A binder for this site has to cover exposed leucine and methionine side chains while also accommodating the aspartates, glutamate and arginines among them. Burying nonpolar surface is generally favorable, but burying a charge without a partner is costly. The site spans helix and strand residues of a DUF6894 domain-containing protein from Brevundimonas.

Target sequence, possibly one domain of the protein: MSGYRLKLGVAGVDERLQLTAVDDNAARRQALLTMGDMLRDQAFRGDYGAALDLVVLNAGGDIVYEIHVTVT

Starting nanobody (VHH): EVQLQASGGGFVQPGGSLRLSCAASGAILNLRIMGWFRQAPGKEREFVSAINVGGDGIHYYADSVKGRFTISRDNSKNTVYLQMNSLRAEDTATYYCAWAPSLFSLRGDPYWGQGTQVTVSS

Structure prediction before any mutation:
């Protein structure tokens, strides 16, 4: 069982990282916390217009959670 | 400024283990994520593992090291560790510690420490 993966941004599959999560809810929580760090970083860098995307996949490749942030 | 000091590299036979350490010092208030990259001669630097040191402790691993490498932290010492088990010749590389404010910045343009050499040879 290979666990969960994160996909960052709109880049291809080579940007995927492995998560250590015991279930879907843990993976969703980790994804939200990861997005929080990224938004904080964006704010401190002054990059106010960048869109951020984060997708969580289970071991079977199914999407479990998606976070898409757009700024207008 | 943040300084990163990596240590623990060396020579080891295949199947052996090493533990790398990366100690952070200086202006560490914005230190949210620390990680390890590696670069073998003639290859591009590649991501190995990362840990959120700023609070939640989320761990991230490249596919090639999952199950063999374990990242951990000791925030009282501002240090992260990479325990490398079941080492293979393919793991031979210079290992670099890095930090960034986020996982996105770590994968893009992190702040680098000096490298430590790991050589796995029969």
């Amino acid at each position: 069982m290979s666990g969960y993966r994160l996909k960052l941004g709109v880049a291809g599959v080579d940007e995927r990282l492995q998560l250590t999560a015991v279930d879907d809810n843990a993976a969703r929580r980790q994804a939200l916390l990861t997005m929080g760090d990224m938004l904080r970083d964006q704010a401190f860098r002054g990059d106010y217009g960048a869109a951020l995307d984060l997708v969580v996949l289970n071991a079977g490749g199914d999407i479990v959670y998606e976070i898409h942030v757009t700024v207008t | 400024e943040v300084q990163l000091q990596a240590s623990g590299g060396g020579f080891v036979q295949p199947g052996g283990s090493l533990r790398l350490s990366c100690a952070a010092s200086g202006a560490i208030l914005n230190l949210r994520i620390m990680g390890w990259f590696r670069q073998a001669p003639g290859k591009e630097r590649e991501f190995v593992s990362a840990i959120n040191v700023g609070g939640d402790g989320i761990h991230y691993y490249a596919d090639s090291v999952k199950g063999r490498f374990t990242i951990s932290r000791d925030n009282s010492k501002n240090t992260v560790y990479l325990q490398m088990n079941s080492l293979r010749a393919e793991d031979t590389a210079t290992y670099y510690c890095a930090w960034a404010p986020s996982l996105f910045s770590l994968r893009g343009d992190p702040y680098w420490g000096q490298g430590t050499q790991v050589t796995v040879s029969s």

Every structure here is modeled, and every verdict on binding is a prediction drawn from scoring that model, not a measurement. Residues are numbered sequentially along each chain, and mutations are always in the binder.

At the start, the binder's CDR loops gather around the target's helical Asp37 and Asp41, while framework residues lie along target Leu17 to Thr20. Each candidate is built on the working design, the best so far, and compared with it.

The first candidate is Ser105→Gly in CDR3, where the serine hydrogen-bonds to target Asp41. The mutation is predicted to be damaging. The model gives no reliable pose, but glycine has no hydroxyl to offer the carboxylate and may also loosen the loop.

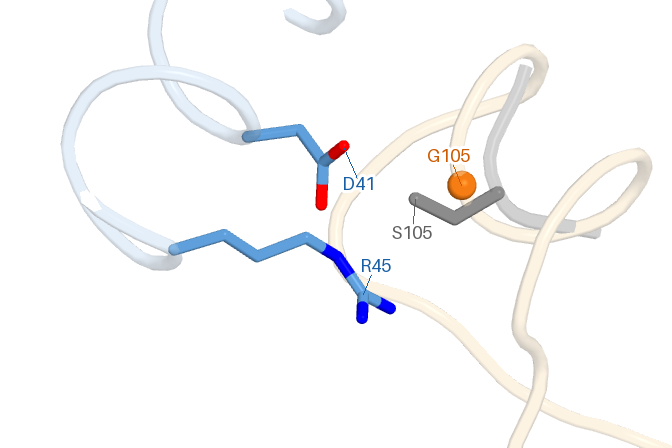
Ser105→Gly, with the old side chain in gray, the new residue in orange, and target Asp41 and Arg45 in blue. Dashes in these pictures mark polar contacts in a single prediction; only those that persist from model to model count as bonds in the text.

Leu103→Ile reshapes a CDR3 residue that rests against target Leu8, Leu17 and Thr34. Predicted affinity falls. The new contacts are uncertain, though with size and hydrophobicity conserved, branching nearer the backbone probably fits less well.

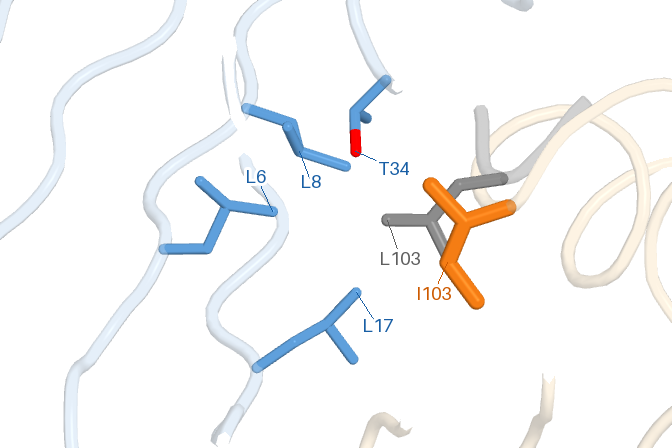
Leu103→Ile among target Leu6, Leu8, Leu17 and Thr34.

In CDR2, Ile58→His replaces a side chain lying against target Gln30 and Leu33. This is computed to be unfavorable, and no dependable binding geometry emerges. A polar ring is plausibly a poor substitute for aliphatic contact with the helix.

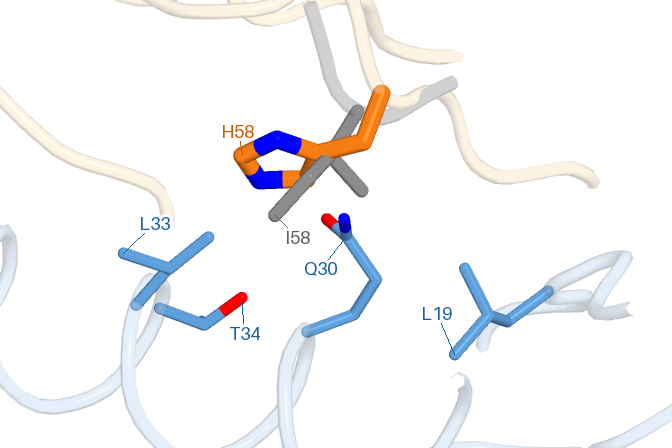
Ile58→His near target Leu19, Gln30, Leu33 and Thr34.

Leu103→Gln returns to the leucine touching target Leu8, Leu17 and Thr34. The candidate is inferior by the score, so the starting sequence remains the working design. Its pose is unresolved, but the two substitutions together suggest that both leucine's shape and its nonpolar character matter.

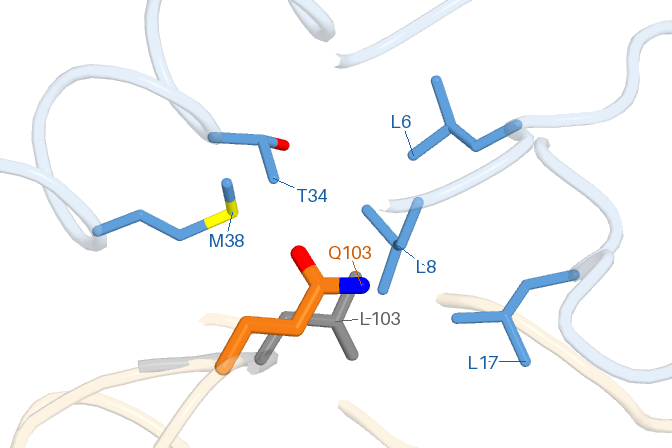
Leu103→Gln, laid onto the earlier design's pose, with target Leu6, Leu8, Leu17, Thr34 and Met38.

Asn52→Arg changes a CDR2 residue that hydrogen-bonds to target Asp37. Predicted affinity rises sharply. The arginine forms a salt bridge with Asp37 and lies against both it and target Leu33, while binder Asp56 no longer sits close to Asp37's like charge. Arginine likely suits this spot because it offers a positive tip to the acid and a hydrocarbon stem to the surface beside it. Arg52 enters the working design.

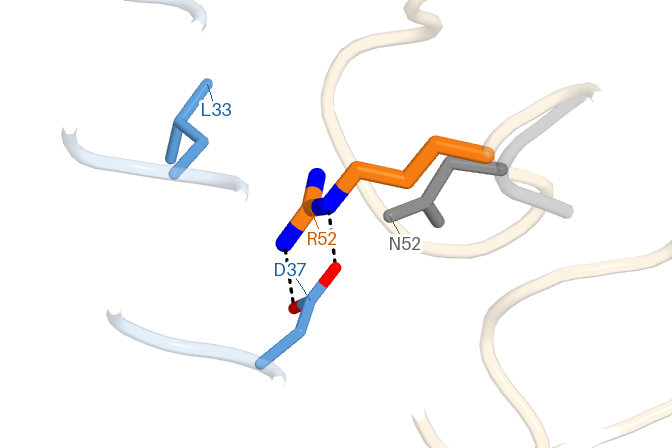
Asn52→Arg beside target Leu33 and Asp37.

Arg107→Phe, in CDR3, replaces a residue that touches target Glu15 and forms a salt bridge with it. The mutation is predicted to be advantageous and is carried forward. The ring contacts target Leu8, Glu15 and Leu17, suggesting that covering these strands is worth more than an ion pair that must compete with water.

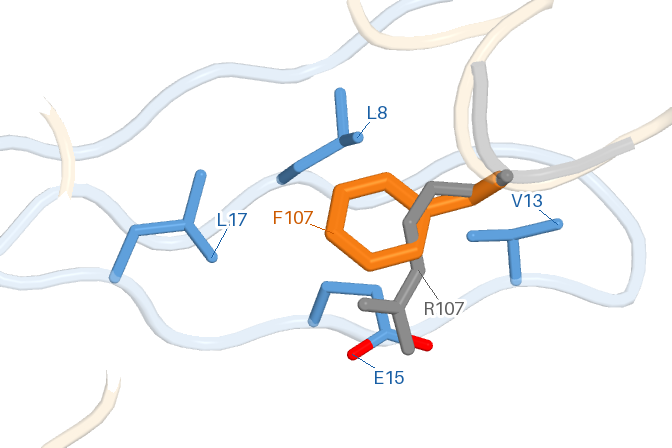
Arg107→Phe with target Leu8, Val13, Glu15 and Leu17.

Ile33→Arg alters a CDR1 residue that only grazes target Asp37. It is expected to hurt badly. The complex cannot be placed with confidence, so contacts do not explain the loss. The isoleucine may support the binder's own loops, or arginine may crowd an acid already paired with binder Arg32 and Arg52.

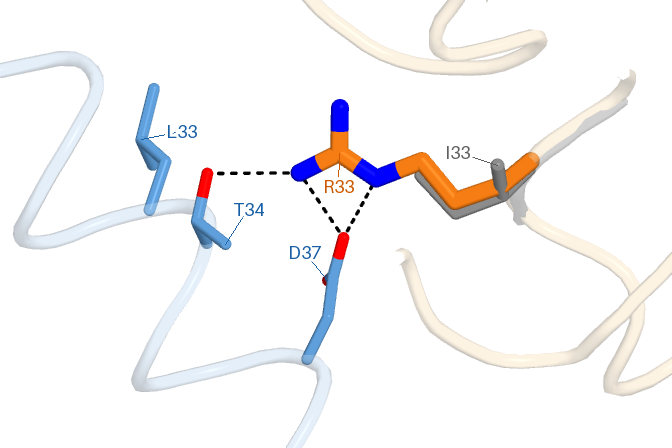
Ile33→Arg near target Leu33, Thr34 and Asp37.

In the working design, CDR2's Asp56 forms a salt bridge with target Arg29. Asp56→His is predicted to be tolerated, without gain, and is not kept. Histidine leans on target Leu33 instead, apparently an even trade of charge pairing for packing.

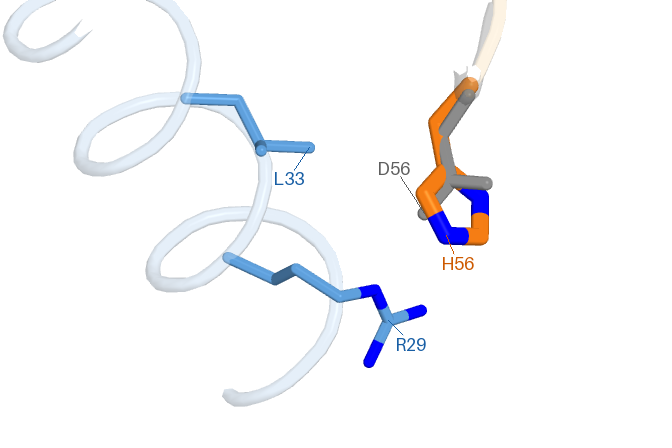
Asp56→His beside target Arg29 and Leu33.

The next candidate combines Asn30→Gly in CDR1 with Phe104→Leu and Phe107→Arg in CDR3. Asn30 hydrogen-bonds to target Arg40, Phe104 touches target Val10, Met38 and Arg45, and Phe107 covers target Leu8, Glu15 and Leu17. Predicted affinity is essentially unchanged, and the working design stands.

Gly30 makes no lasting contact, Leu104 keeps target Val10 and Met38 but exchanges Arg45 for Gln42, and Arg107 regains its bridge to target Glu15. Elsewhere, Ser105 gains a backbone hydrogen bond with target Asp41, and Leu103 loses target Leu17. Since arginine at 107 was previously inferior by the score, the other mutations may compensate, but their effects cannot be separated.

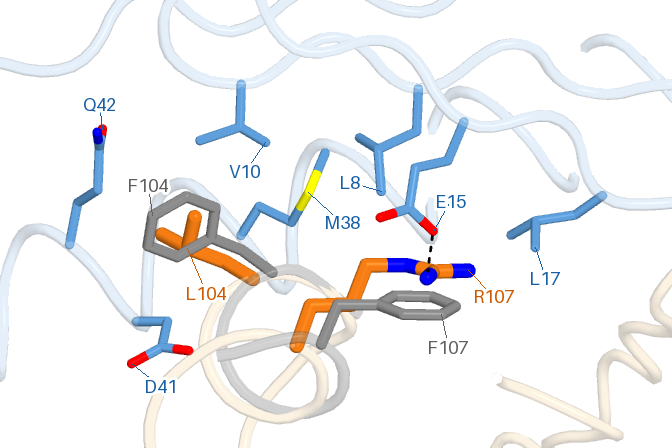
Phe104→Leu and Phe107→Arg with target Leu8, Val10, Glu15, Leu17, Met38, Asp41 and Gln42.

Arg52→Tyr puts an aromatic ring in place of the arginine that pairs with target Asp37 and touches Leu33. It is computed to be strongly unfavorable. Tyrosine still meets Asp37, but the salt bridge and Leu33 contact vanish, and binder Tyr61 loses target Thr20. Bulk seems unable to substitute for charge here.

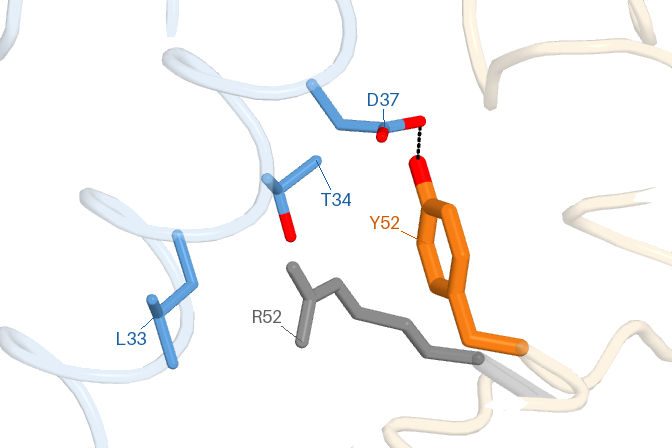
Arg52→Tyr near target Leu33, Thr34 and Asp37.

Asp56→Arg reverses the charge of the residue paired with target Arg29. The candidate is level by the score and is set aside. Arginine lies against target Arg29 and Leu33, while the contact between Tyr61 and target Thr20 is lost. As with histidine, added packing may offset the missing bridge.

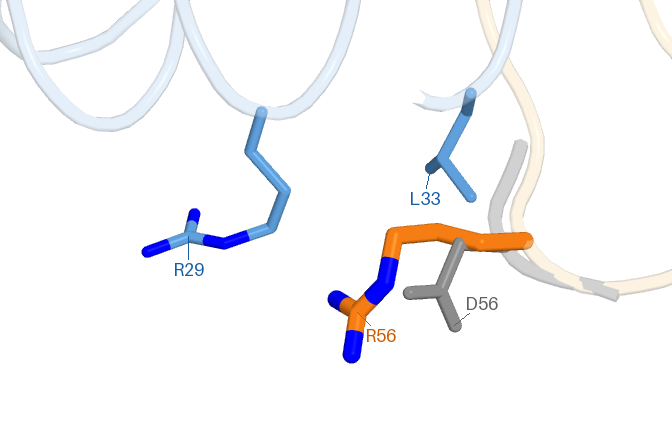
Asp56→Arg beside target Arg29 and Leu33.

Arg52→Gly removes the side chain that engages target Leu33 and Asp37. Predicted affinity falls. Glycine has no stable contact with the target, and Tyr61 again parts from target Thr20. The loss is smaller than with tyrosine, perhaps because an empty space is easier to accommodate than a rigid, uncharged ring.

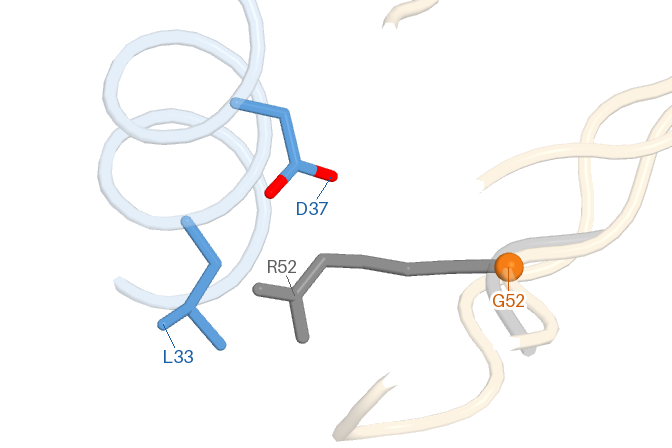
Arg52→Gly with target Leu33 and Asp37.

Ser102→Leu enlarges a CDR3 residue that nestles among target Asp37, Met38 and Asp41 and hydrogen-bonds to Asp41. The mutation is predicted to be severely damaging. No trustworthy pose results, but leucine cannot make that side-chain bond and is probably too large.

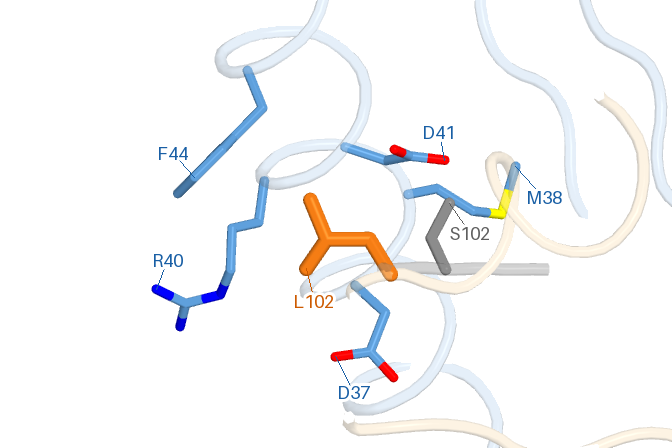
Ser102→Leu among target Asp37, Met38, Arg40, Asp41 and Phe44.

Ser102→Glu exchanges the same serine, with its bond to target Asp41, for an acid. This candidate is far inferior by the score. Glutamate touches the same target residues but brings its negative charge close to Asp41. Nearby, Asn30 loses its bond to target Arg40, Arg52 loses packing against target Asp37, and Phe104 trades target Arg45 for Leu8. Both substitutions point to a need for a small hydrogen-bond donor, and Ser102 stays.

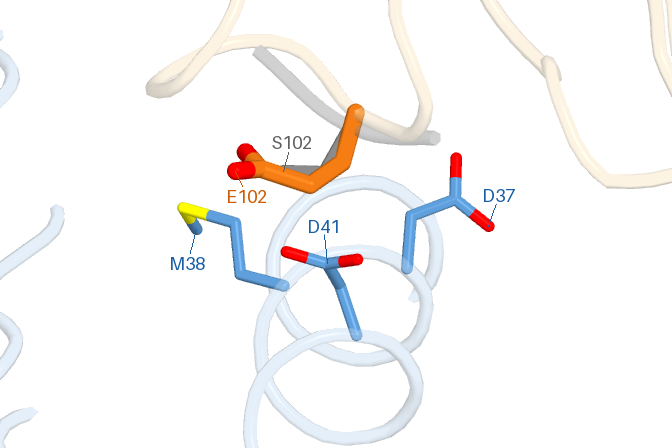
Ser102→Glu among target Asp37, Met38 and Asp41.

Leu29→Ser in CDR1, Asp56→Glu in CDR2 and Pro101→Arg in CDR3 arrive together. Leu29 has no persistent target contact, Asp56 pairs with target Arg29, and Pro101 touches target Asp41. The combination is computed to be favorable, and all three join the working design.

Ser29 likewise makes no regular contact. Glu56 keeps the salt bridge and adds packing against target Arg29 and Leu33, while Arg101 touches target Phe44 as well as Asp41. Longer side chains may help by covering more of the helix, but no single mutation can be credited.

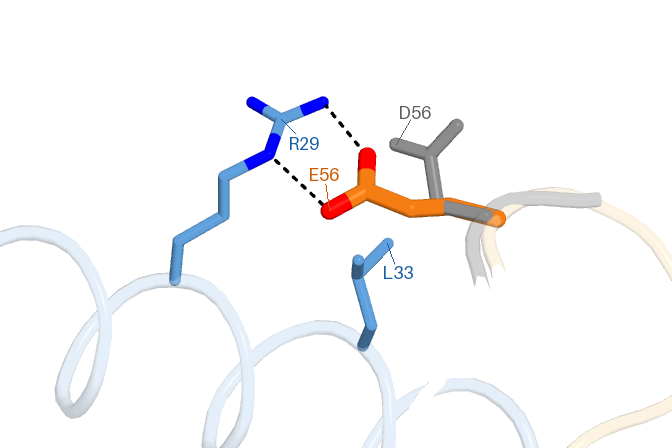
Asp56→Glu beside target Arg29 and Leu33.

Phe107→Tyr adds a hydroxyl to a ring that now rests on target Glu15 and Leu17. It is expected neither to help nor to hurt, so phenylalanine remains. Tyrosine contacts target Leu8, Val13 and Glu15, presumably covering a comparable patch of the strands.

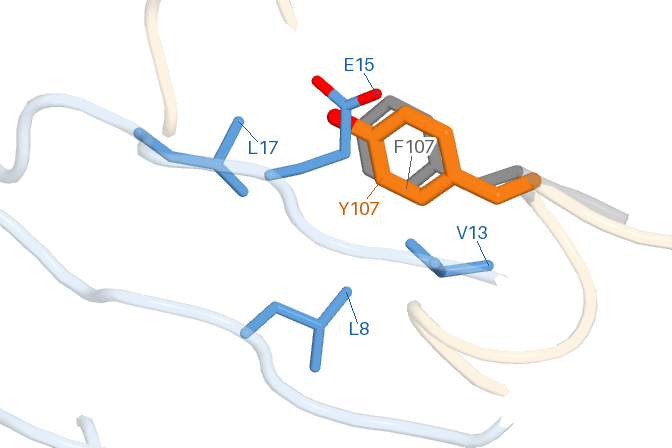
Phe107→Tyr with target Leu8, Val13, Glu15 and Leu17.

Arg32→Leu, in CDR1, replaces an arginine that touches and forms a salt bridge with target Asp37 but also lies near target Arg40. Predicted affinity holds steady, and the mutation is not adopted. Leucine only brushes those two residues, so losing an attraction and a repulsion together may roughly cancel.

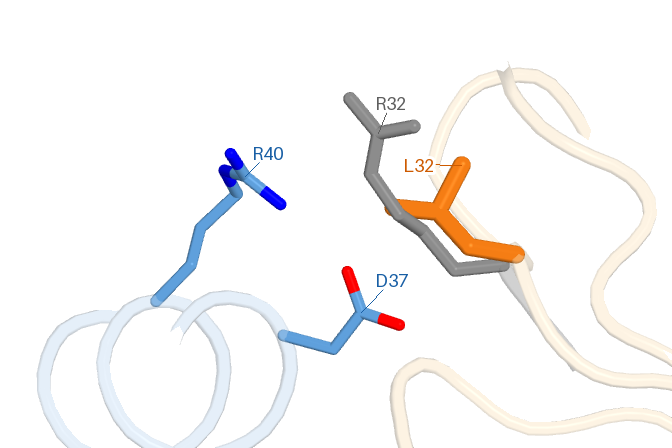
Arg32→Leu near target Asp37 and Arg40.

Asn30→Trp enlarges a CDR1 residue that at this stage just skims target Phe44. The change is computed to be neutral and is left out. Tryptophan lies against target Arg40 and Phe44, while Glu56 loses its packing on target Arg29, possibly offsetting the new contact.

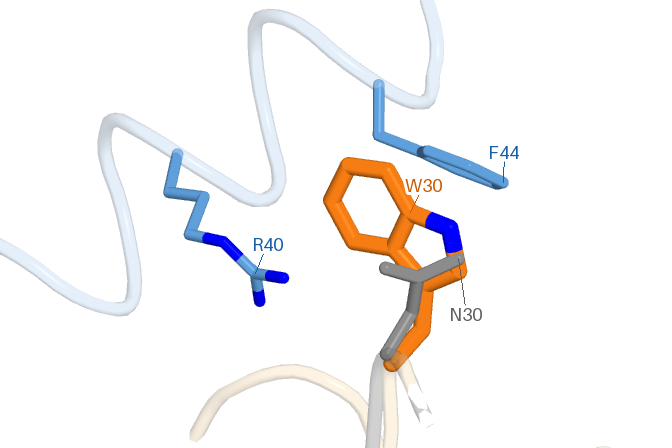
Asn30→Trp beside target Arg40 and Phe44.

Phe107→Trp widens the ring that sits on target Glu15 and Leu17. It is predicted to be tolerated but no better, leaving the working design as it is. Tryptophan reaches target Leu8, Val13, Glu15 and Leu17 and hydrogen-bonds to Glu15. Binder Arg101 gains a salt bridge with target Asp41 but also presses against the like-charged target Arg45. That repulsion may absorb the gain, or phenylalanine may already supply most of what a ring can offer here.

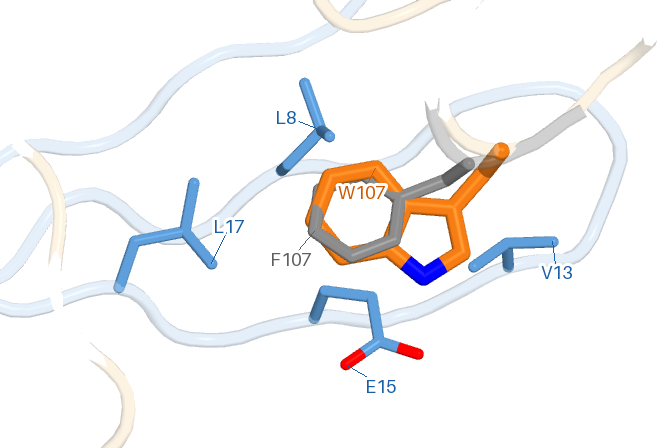
Phe107→Trp with target Leu8, Val13, Glu15 and Leu17.

The best design overall carries Leu29→Ser, Asn52→Arg, Asp56→Glu, Pro101→Arg and Arg107→Phe. Its predicted affinity is far above that of the start, and its interface is modeled with confidence.

Final sequence: EVQLQASGGGFVQPGGSLRLSCAASGAISNLRIMGWFRQAPGKEREFVSAIRVGGEGIHYYADSVKGRFTISRDNSKNTVYLQMNSLRAEDTATYYCAWARSLFSLFGDPYWGQGTQVTVSS

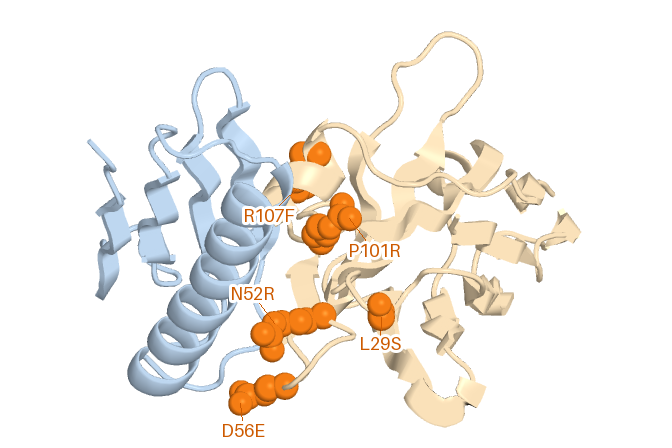
The whole final complex, with the target in pale blue, the binder in pale orange, and side chains that differ from the start as orange spheres.

Against the target's acidic helix, the predictions favor arginine at binder position 52 to pair with Asp37, and small hydroxyl side chains at 102 and 105 to bond with Asp41. Around these they favor well-fitted nonpolar residues: binder Ile58 on the helix, Leu103 between helix and strand, and an aromatic ring at 107, where phenylalanine, tyrosine and tryptophan fare alike. Binder Glu56 and Arg101 are favored as part of a set with Ser29, while positions 30, 32 and 56 accept varied chemistry. Framework Phe47, Tyr60, Tyr61, Asp63 and Lys66 hold the target's Leu17 to Thr20 stretch in the model, though no candidate tests them.

The predictions disfavor bulk or negative charge at binder position 102, loss of the positive charge at 52 or the hydroxyl at 105, polar replacements at 58 and 103, altered branching at 103, and arginine in place of Ile33.